Nanobody design against a bacterial acylphosphatase

The target, a bacterial acylphosphatase: MRTYQADVDGRVQGVCFRAWTREVARMLGVRGYVRNRADGRVRVVAQGDEQALERLARELRRGAPLARVSEVREEYIESEEVFKNFEVRY

The starting nanobody, numbered sequentially along the chain: QVQLVESGGGLVQAGGSLRLSCAASGFKRSIPMLWWYRQAPGKEREWVAAIRLIKGKTWYADSVKGRFTISRDNAKNTVYLQMNSLKPEDTAVYYCNVLARLGDNSLKYYWGQGTQVTVSA

Folding the sequences together gives this model.
């Protein structure tokens, strides 16, 4: 399964960023998950139609209202996992 | 016309309480989530609290946990922020914010005008 993966860098942990990402993804019909990384970045993994994923990527660069996104490193990967919803992981 | 309107701000002594309201109007679809933010003079705007309007789940910044409670009245399309045990450090303009899906499926943020809260020592 072609899967979108992004690592979001900046001031992105501890500012409700994961909850914001979940709501954006669900409004766009995107499935997957968001989690905090130990290095301070936020990992987003997503599946959905191309237009929805492009919009998600745009929203991640903008960031939650109080997040300060400095960089989004993104790629498409092959994954055996198929997501049915979008959730926060820990 | 889509609007968010905050109200309920004012001057209060430390230890006192205020209840803020954010009234939403003109939205054609249900709003999934609402955030409260605040901005003190000379400081960056900071997140305070959030609520998922359909399920009622709430989140709070560490600086306000135990003192502030966010709640909703879906019949009135209004979200409340009950602020107890107020401290001078809570002095700020308080804003509500919503992310909404428009009729063309684009996403837009809406912000209220803000309501001033001043907590005197």

All structures and binding outcomes here are computational predictions, and none has been measured.

Q: The starting nanobody is the first incumbent. What does Y109R, in CDR3, do to it?

A: The mutant is less likely to bind, by the model. Neither version can be placed reliably on the target, so contacts offer no explanation.

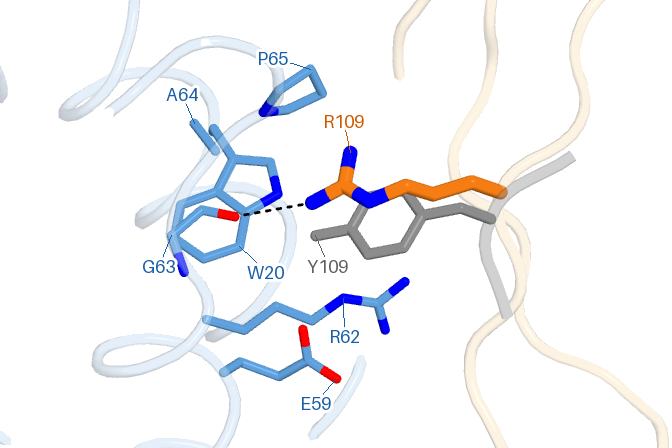
Y109R near target Trp20, Glu59, Arg62 and Pro65, with the old side chain gray, the new one orange and target residues blue. Here and below, any dashes link polar atoms that lie close in one sampled model; some don't hold up in repeat predictions, and the text doesn't count them.

Q: How does L107R, also in CDR3, fare?

A: The model rates binding less likely. The binding position remains uncertain with either residue, and the starting design stays.

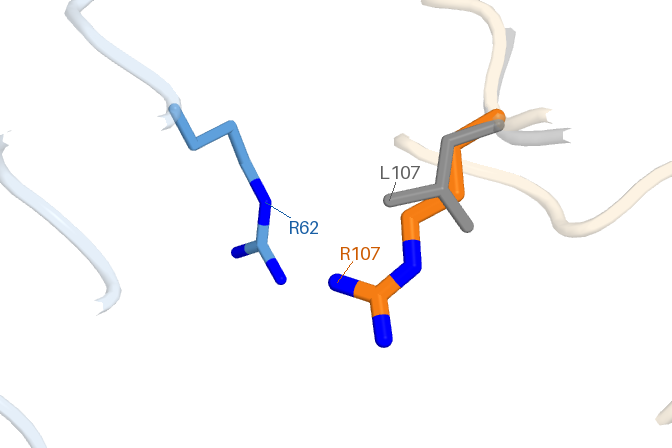
L107R near target Arg62, with the old binder overlaid on the new pose.

Q: What follows from D104R, a charge reversal in CDR3?

A: Binding becomes more likely, by the model, and this mutant is the new incumbent. The nanobody now takes a defined position, with its Arg104 forming a salt bridge to target Asp49. The original aspartate would presumably repel that carboxylate.

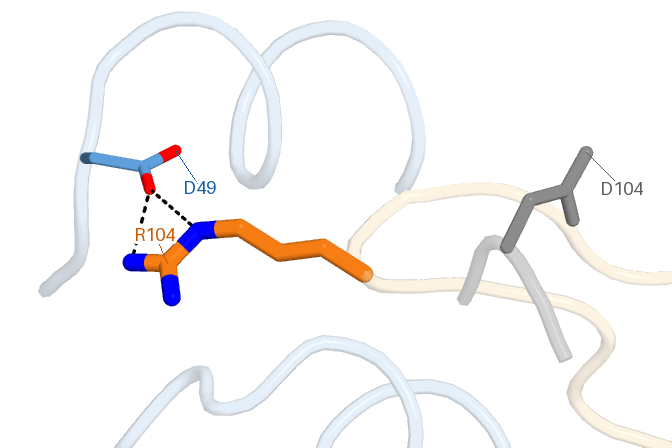
D104R beside target Asp49, with the old binder overlaid on the new pose.

Q: How does L107M compare with the incumbent?

A: It is predicted to be less likely to bind and is dropped. Binder Leu107 rests against target Met27, Leu28 and Arg55, with a backbone hydrogen bond to Arg55. Methionine keeps all this and reaches target Val24 and Glu59, but binder Asn105 loses target Gln51. The extra reach may not repay a more flexible side chain.

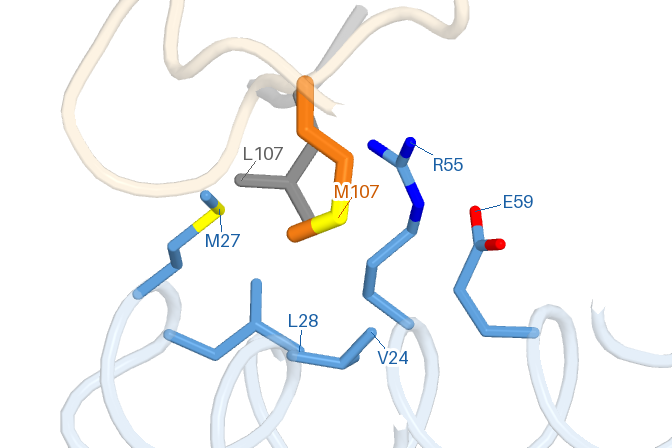
L107M among target Val24, Met27, Leu28, Arg55 and Glu59.

Q: What happens with R52K/N97R/L107P/Y109H?

A: The model finds binding far less likely, and the edits are discarded. The nanobody no longer settles in one position. Proline may distort CDR3 at 107, and histidine may not reproduce binder Tyr109's hydrogen bonds to target Trp20 and Glu59, but no edit can be blamed individually.

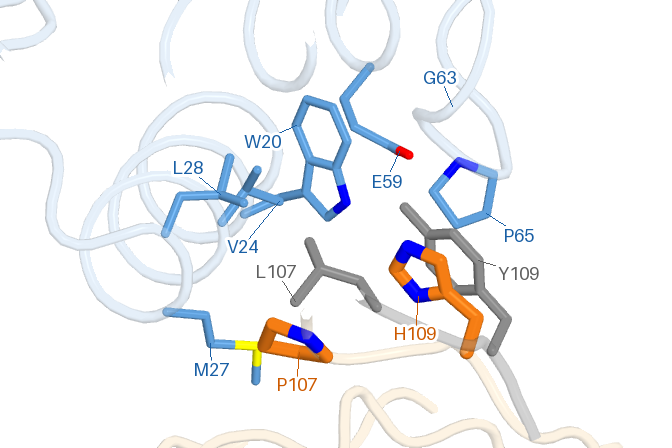
L107P and Y109H overlaid on the earlier pose, near target Trp20, Met27, Leu28, Glu59 and Pro65.

Q: What about N97K, at the base of CDR3?

A: This mutant is less likely to bind, by the model, so Asn97 stays. Both residues only graze target Pro65. Elsewhere some contacts form, while binder Tyr37 loses target Leu66 and binder Trp47 loses target Cys16. Lysine may shift the nanobody's seating without finding a partner for its charge.

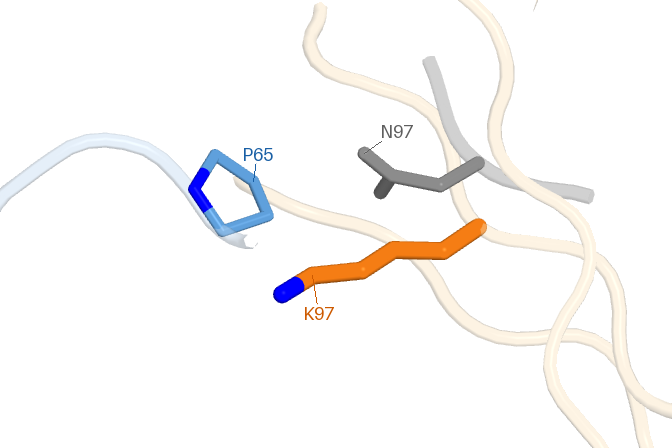
N97K near target Pro65.

Q: How does N105L, in CDR3, turn out?

A: The model judges it more likely to bind, and it becomes the incumbent. Leucine retains asparagine's contact with target Gln51 and backbone hydrogen bond to target Arg55, and adds target Ala52. Binder Arg104 also gains a hydrogen bond to Gln51. A nonpolar side chain plausibly suits the alanine's methyl group.

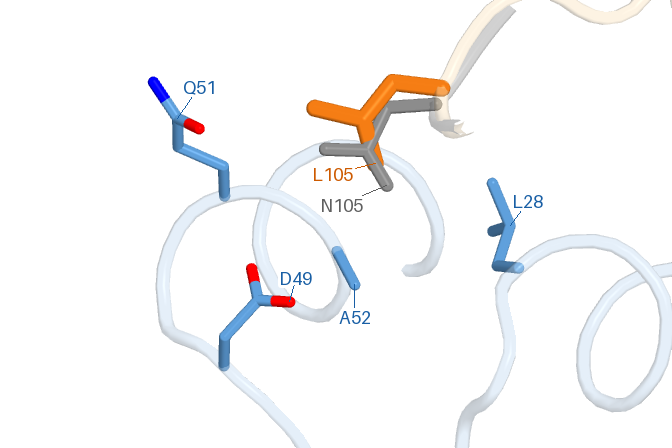
N105L beside target Leu28, Asp49, Gln51 and Ala52.

Q: And L105Q at the same position?

A: Predicted binding becomes less likely, so leucine remains. Glutamine keeps leucine's contacts and adds target Leu28, but binder Arg104 loses its hydrogen bond to target Gln51. With both amides trailing leucine, this spot appears to prefer a hydrophobic residue.

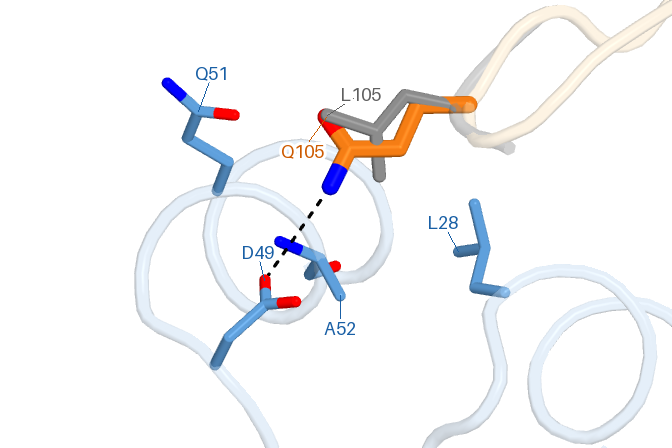
L105Q beside target Leu28, Asp49, Gln51 and Ala52.

Q: What is the effect of A50G/L99F/R101M/Y109L?

A: The mutant is far less likely to bind, by the model, and is set aside. Binder residue 99 trades target Met27 for Trp20 and Glu59, while Met101 lacks arginine's hydrogen bond to the Met27 backbone. Leucine at 109 loses tyrosine's hydrogen bonds and only brushes target Arg62 and Pro65. Position 50 has no lasting contact either way. The lost hydrogen bonds are a plausible shared cause.

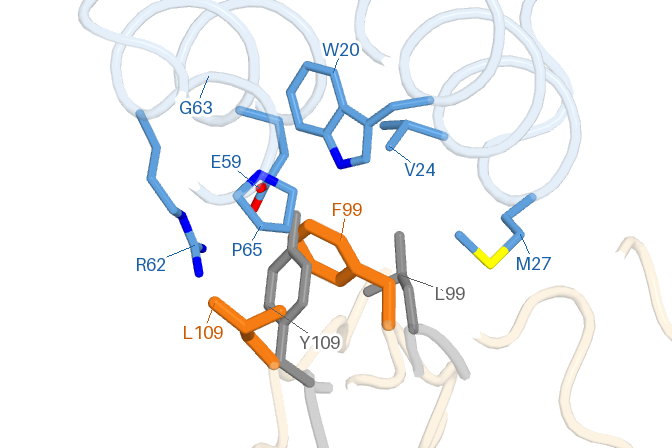
L99F and Y109L near target Trp20, Met27, Glu59, Arg62 and Pro65.

Q: How does R52A/L99G/L105N/Y109H do?

A: Its modelled chance of binding falls sharply, and the incumbent holds. No dependable placement survives. The edits remove side chains that met target Glu23, Met27, Ala52, Trp20 and Glu59. Asparagine has already trailed leucine at binder position 105, but its share of this drop is unknown.

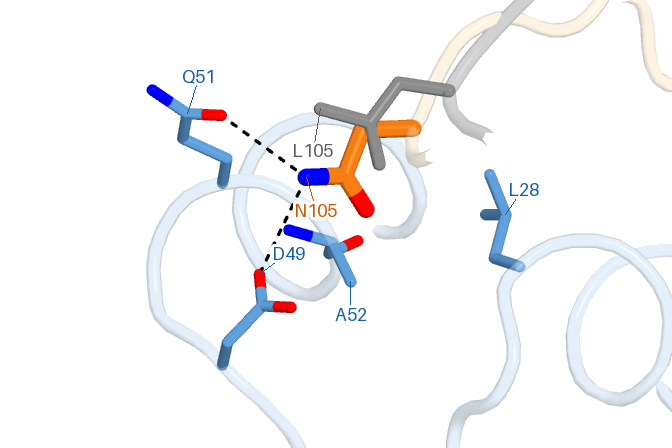
L105N near target Leu28, Asp49, Gln51 and Ala52.

Q: What comes of M33F/R52S/I54G/K55D, in CDR1 and CDR2?

A: Binding is more likely, by the model, and all four edits carry forward. Binder Phe33 keeps methionine's contacts with target Ala19 and Glu23 and adds Trp20. Binder Ser52 replaces a salt bridge to Glu23 with a hydrogen bond, removing a positive charge near target Arg22. Binder Asp55 forms salt bridges to target Arg22 and Arg26, where lysine had no stable partner. Position 54 still makes no lasting contact. Better charge matching probably helps, though this mutant cannot apportion credit.

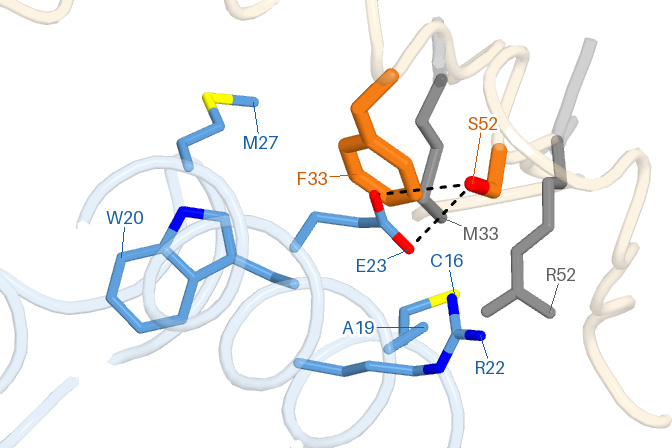
M33F and R52S near target Ala19, Trp20, Arg22 and Glu23.

Q: What does Y109R do in the present incumbent?

A: The model makes binding less likely, so tyrosine stays. Arginine gains a salt bridge to target Glu59 and a hydrogen bond to the target Gly63 backbone. However, it loses tyrosine's hydrogen bond to target Trp20 and brings positive charge close to target Arg62. A neutral aromatic seems better suited to these mixed charges.

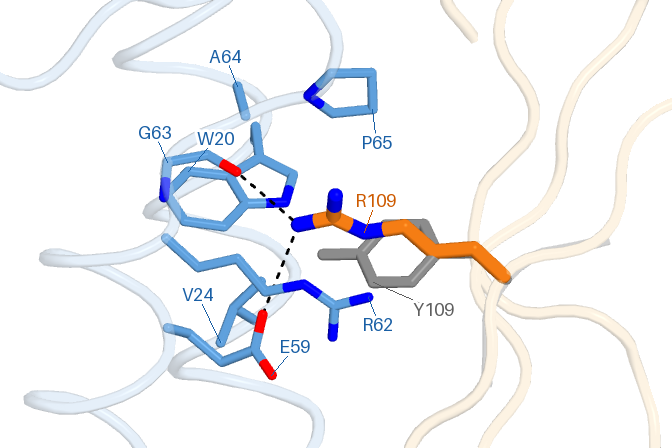
Y109R among target Trp20, Glu59, Arg62, Gly63 and Pro65.

Q: How does D55Q, in CDR2, compare?

A: It is less likely to bind, by the model, and is not kept. Glutamine still lies against target Arg22 but forms neither of aspartate's salt bridges, suggesting that the negative charge matters.

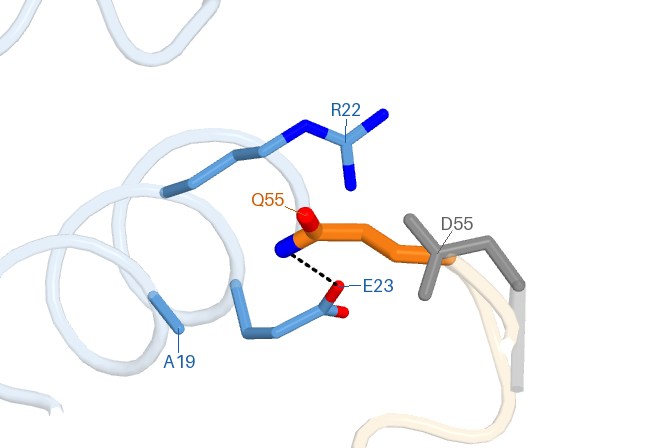
D55Q near target Ala19, Arg22 and Glu23, with the old binder overlaid on the new pose.

Q: What about D55S?

A: The predicted likelihood of binding drops, and Asp55 remains. Serine holds no lasting target contact. The binder also loses Ser52's hydrogen bond to target Glu23 and Glu44's salt bridge to target Arg11. Both neutral replacements thus point to the value of a carboxylate here.

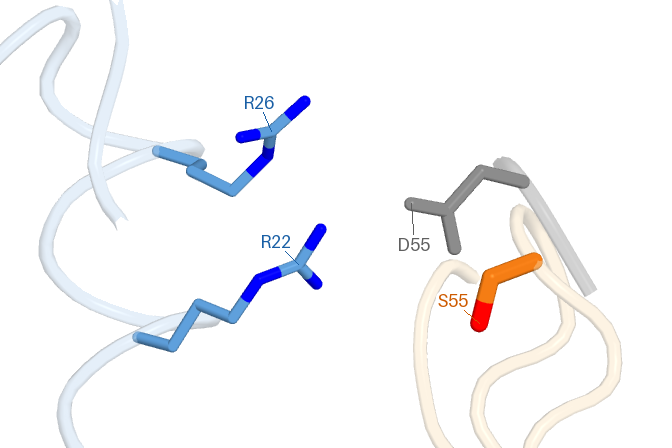
D55S near target Arg22 and Arg26.

Q: What results from A100R, in CDR3?

A: The model considers this mutant more likely to bind, and it takes over as incumbent. Alanine and arginine alike only skim target Met27, so the contacts do not explain the gain.

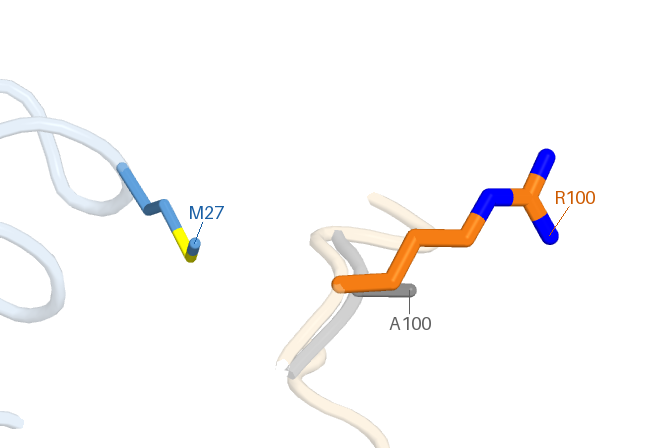
A100R near target Met27.

Q: How does F33M/L99I/R101K/L107V fare?

A: It is far less likely to bind, by the model, and the incumbent stands. Binder Ile99 and Lys101 preserve the contacts with target Met27, but Met33 loses target Trp20 and Val107 loses target Glu59. Conservative edits may together loosen the fit, though none is isolated here.

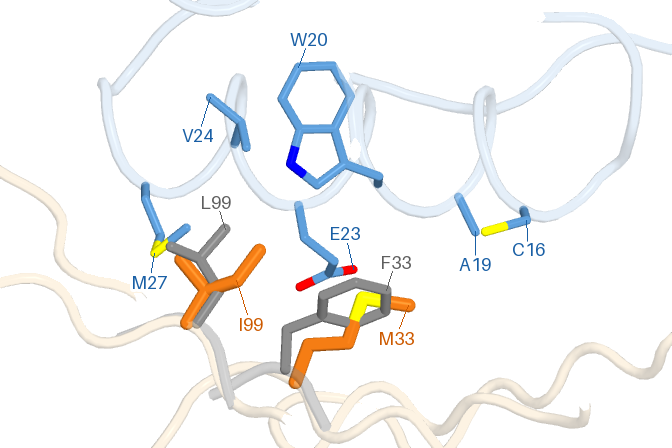
F33M and L99I near target Ala19, Trp20, Glu23 and Met27.

Q: What does P32E/F33R/K57R/L107Y do?

A: Binding is predicted to be far less likely, so these edits are dropped. The nanobody loses its defined placement. Charges replace binder Pro32 and Phe33, which lay against target Met27, Ala19 and Trp20, and tyrosine adds bulk at 107. Either could disrupt the fit, but the cause is unresolved.

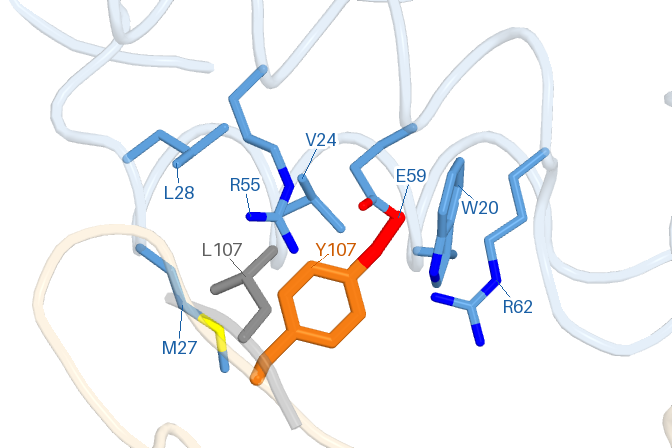
L107Y near target Val24, Met27, Leu28, Arg55 and Glu59.

The best design overall carries M33F/R52S/I54G/K55D/A100R/D104R/N105L. By the model, it is far more likely to bind than the start, and its interface is confidently predicted.

Its sequence: QVQLVESGGGLVQAGGSLRLSCAASGFKRSIPFLWWYRQAPGKEREWVAAISLGDGKTWYADSVKGRFTISRDNAKNTVYLQMNSLKPEDTAVYYCNVLRRLGRLSLKYYWGQGTQVTVSA

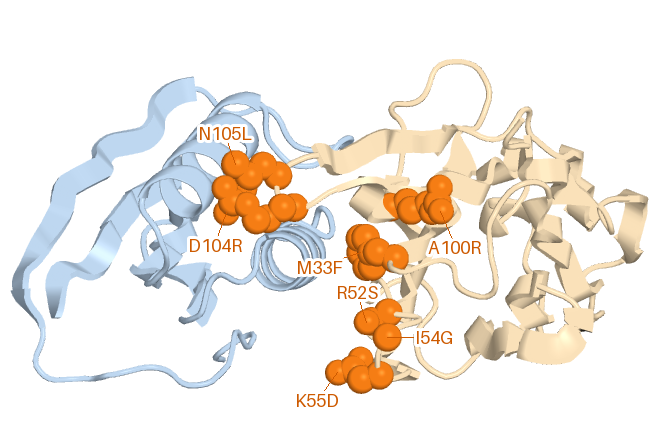
The whole final complex, with the target pale blue, the binder pale orange and side chains that differ from the start as orange spheres.

The predictions favor matched charges around a largely hydrophobic contact surface. Single edits support an arginine at binder 104 for target Asp49 and an aspartate at 55 for target Arg22 and Arg26. They also support leucine at 105 against target Gln51 and Ala52, leucine at 107 against target Met27, and tyrosine at 109 for hydrogen bonds to target Trp20 and Glu59. Arginine at 100 is favored without a clear structural reason.

Other contacts are modelled but not tested individually. Binder Phe33 covers target Ala19 and Trp20, Ser52 bonds to target Glu23, and Pro32, Leu99 and Arg101 gather around target Met27. Binder Trp35, Tyr37, Arg45 and Trp111 meet the target's Pro65–Leu66 loop, Trp47 meets target Val15 and Cys16, and Glu44 pairs with target Arg11.

The predictions disfavor glutamine or serine at binder 55, lysine at 97, aspartate at 104, amides at 105, methionine at 107, and arginine at 107 or 109. They also caution against trading a well-fitted side chain for one that merely touches more of the target.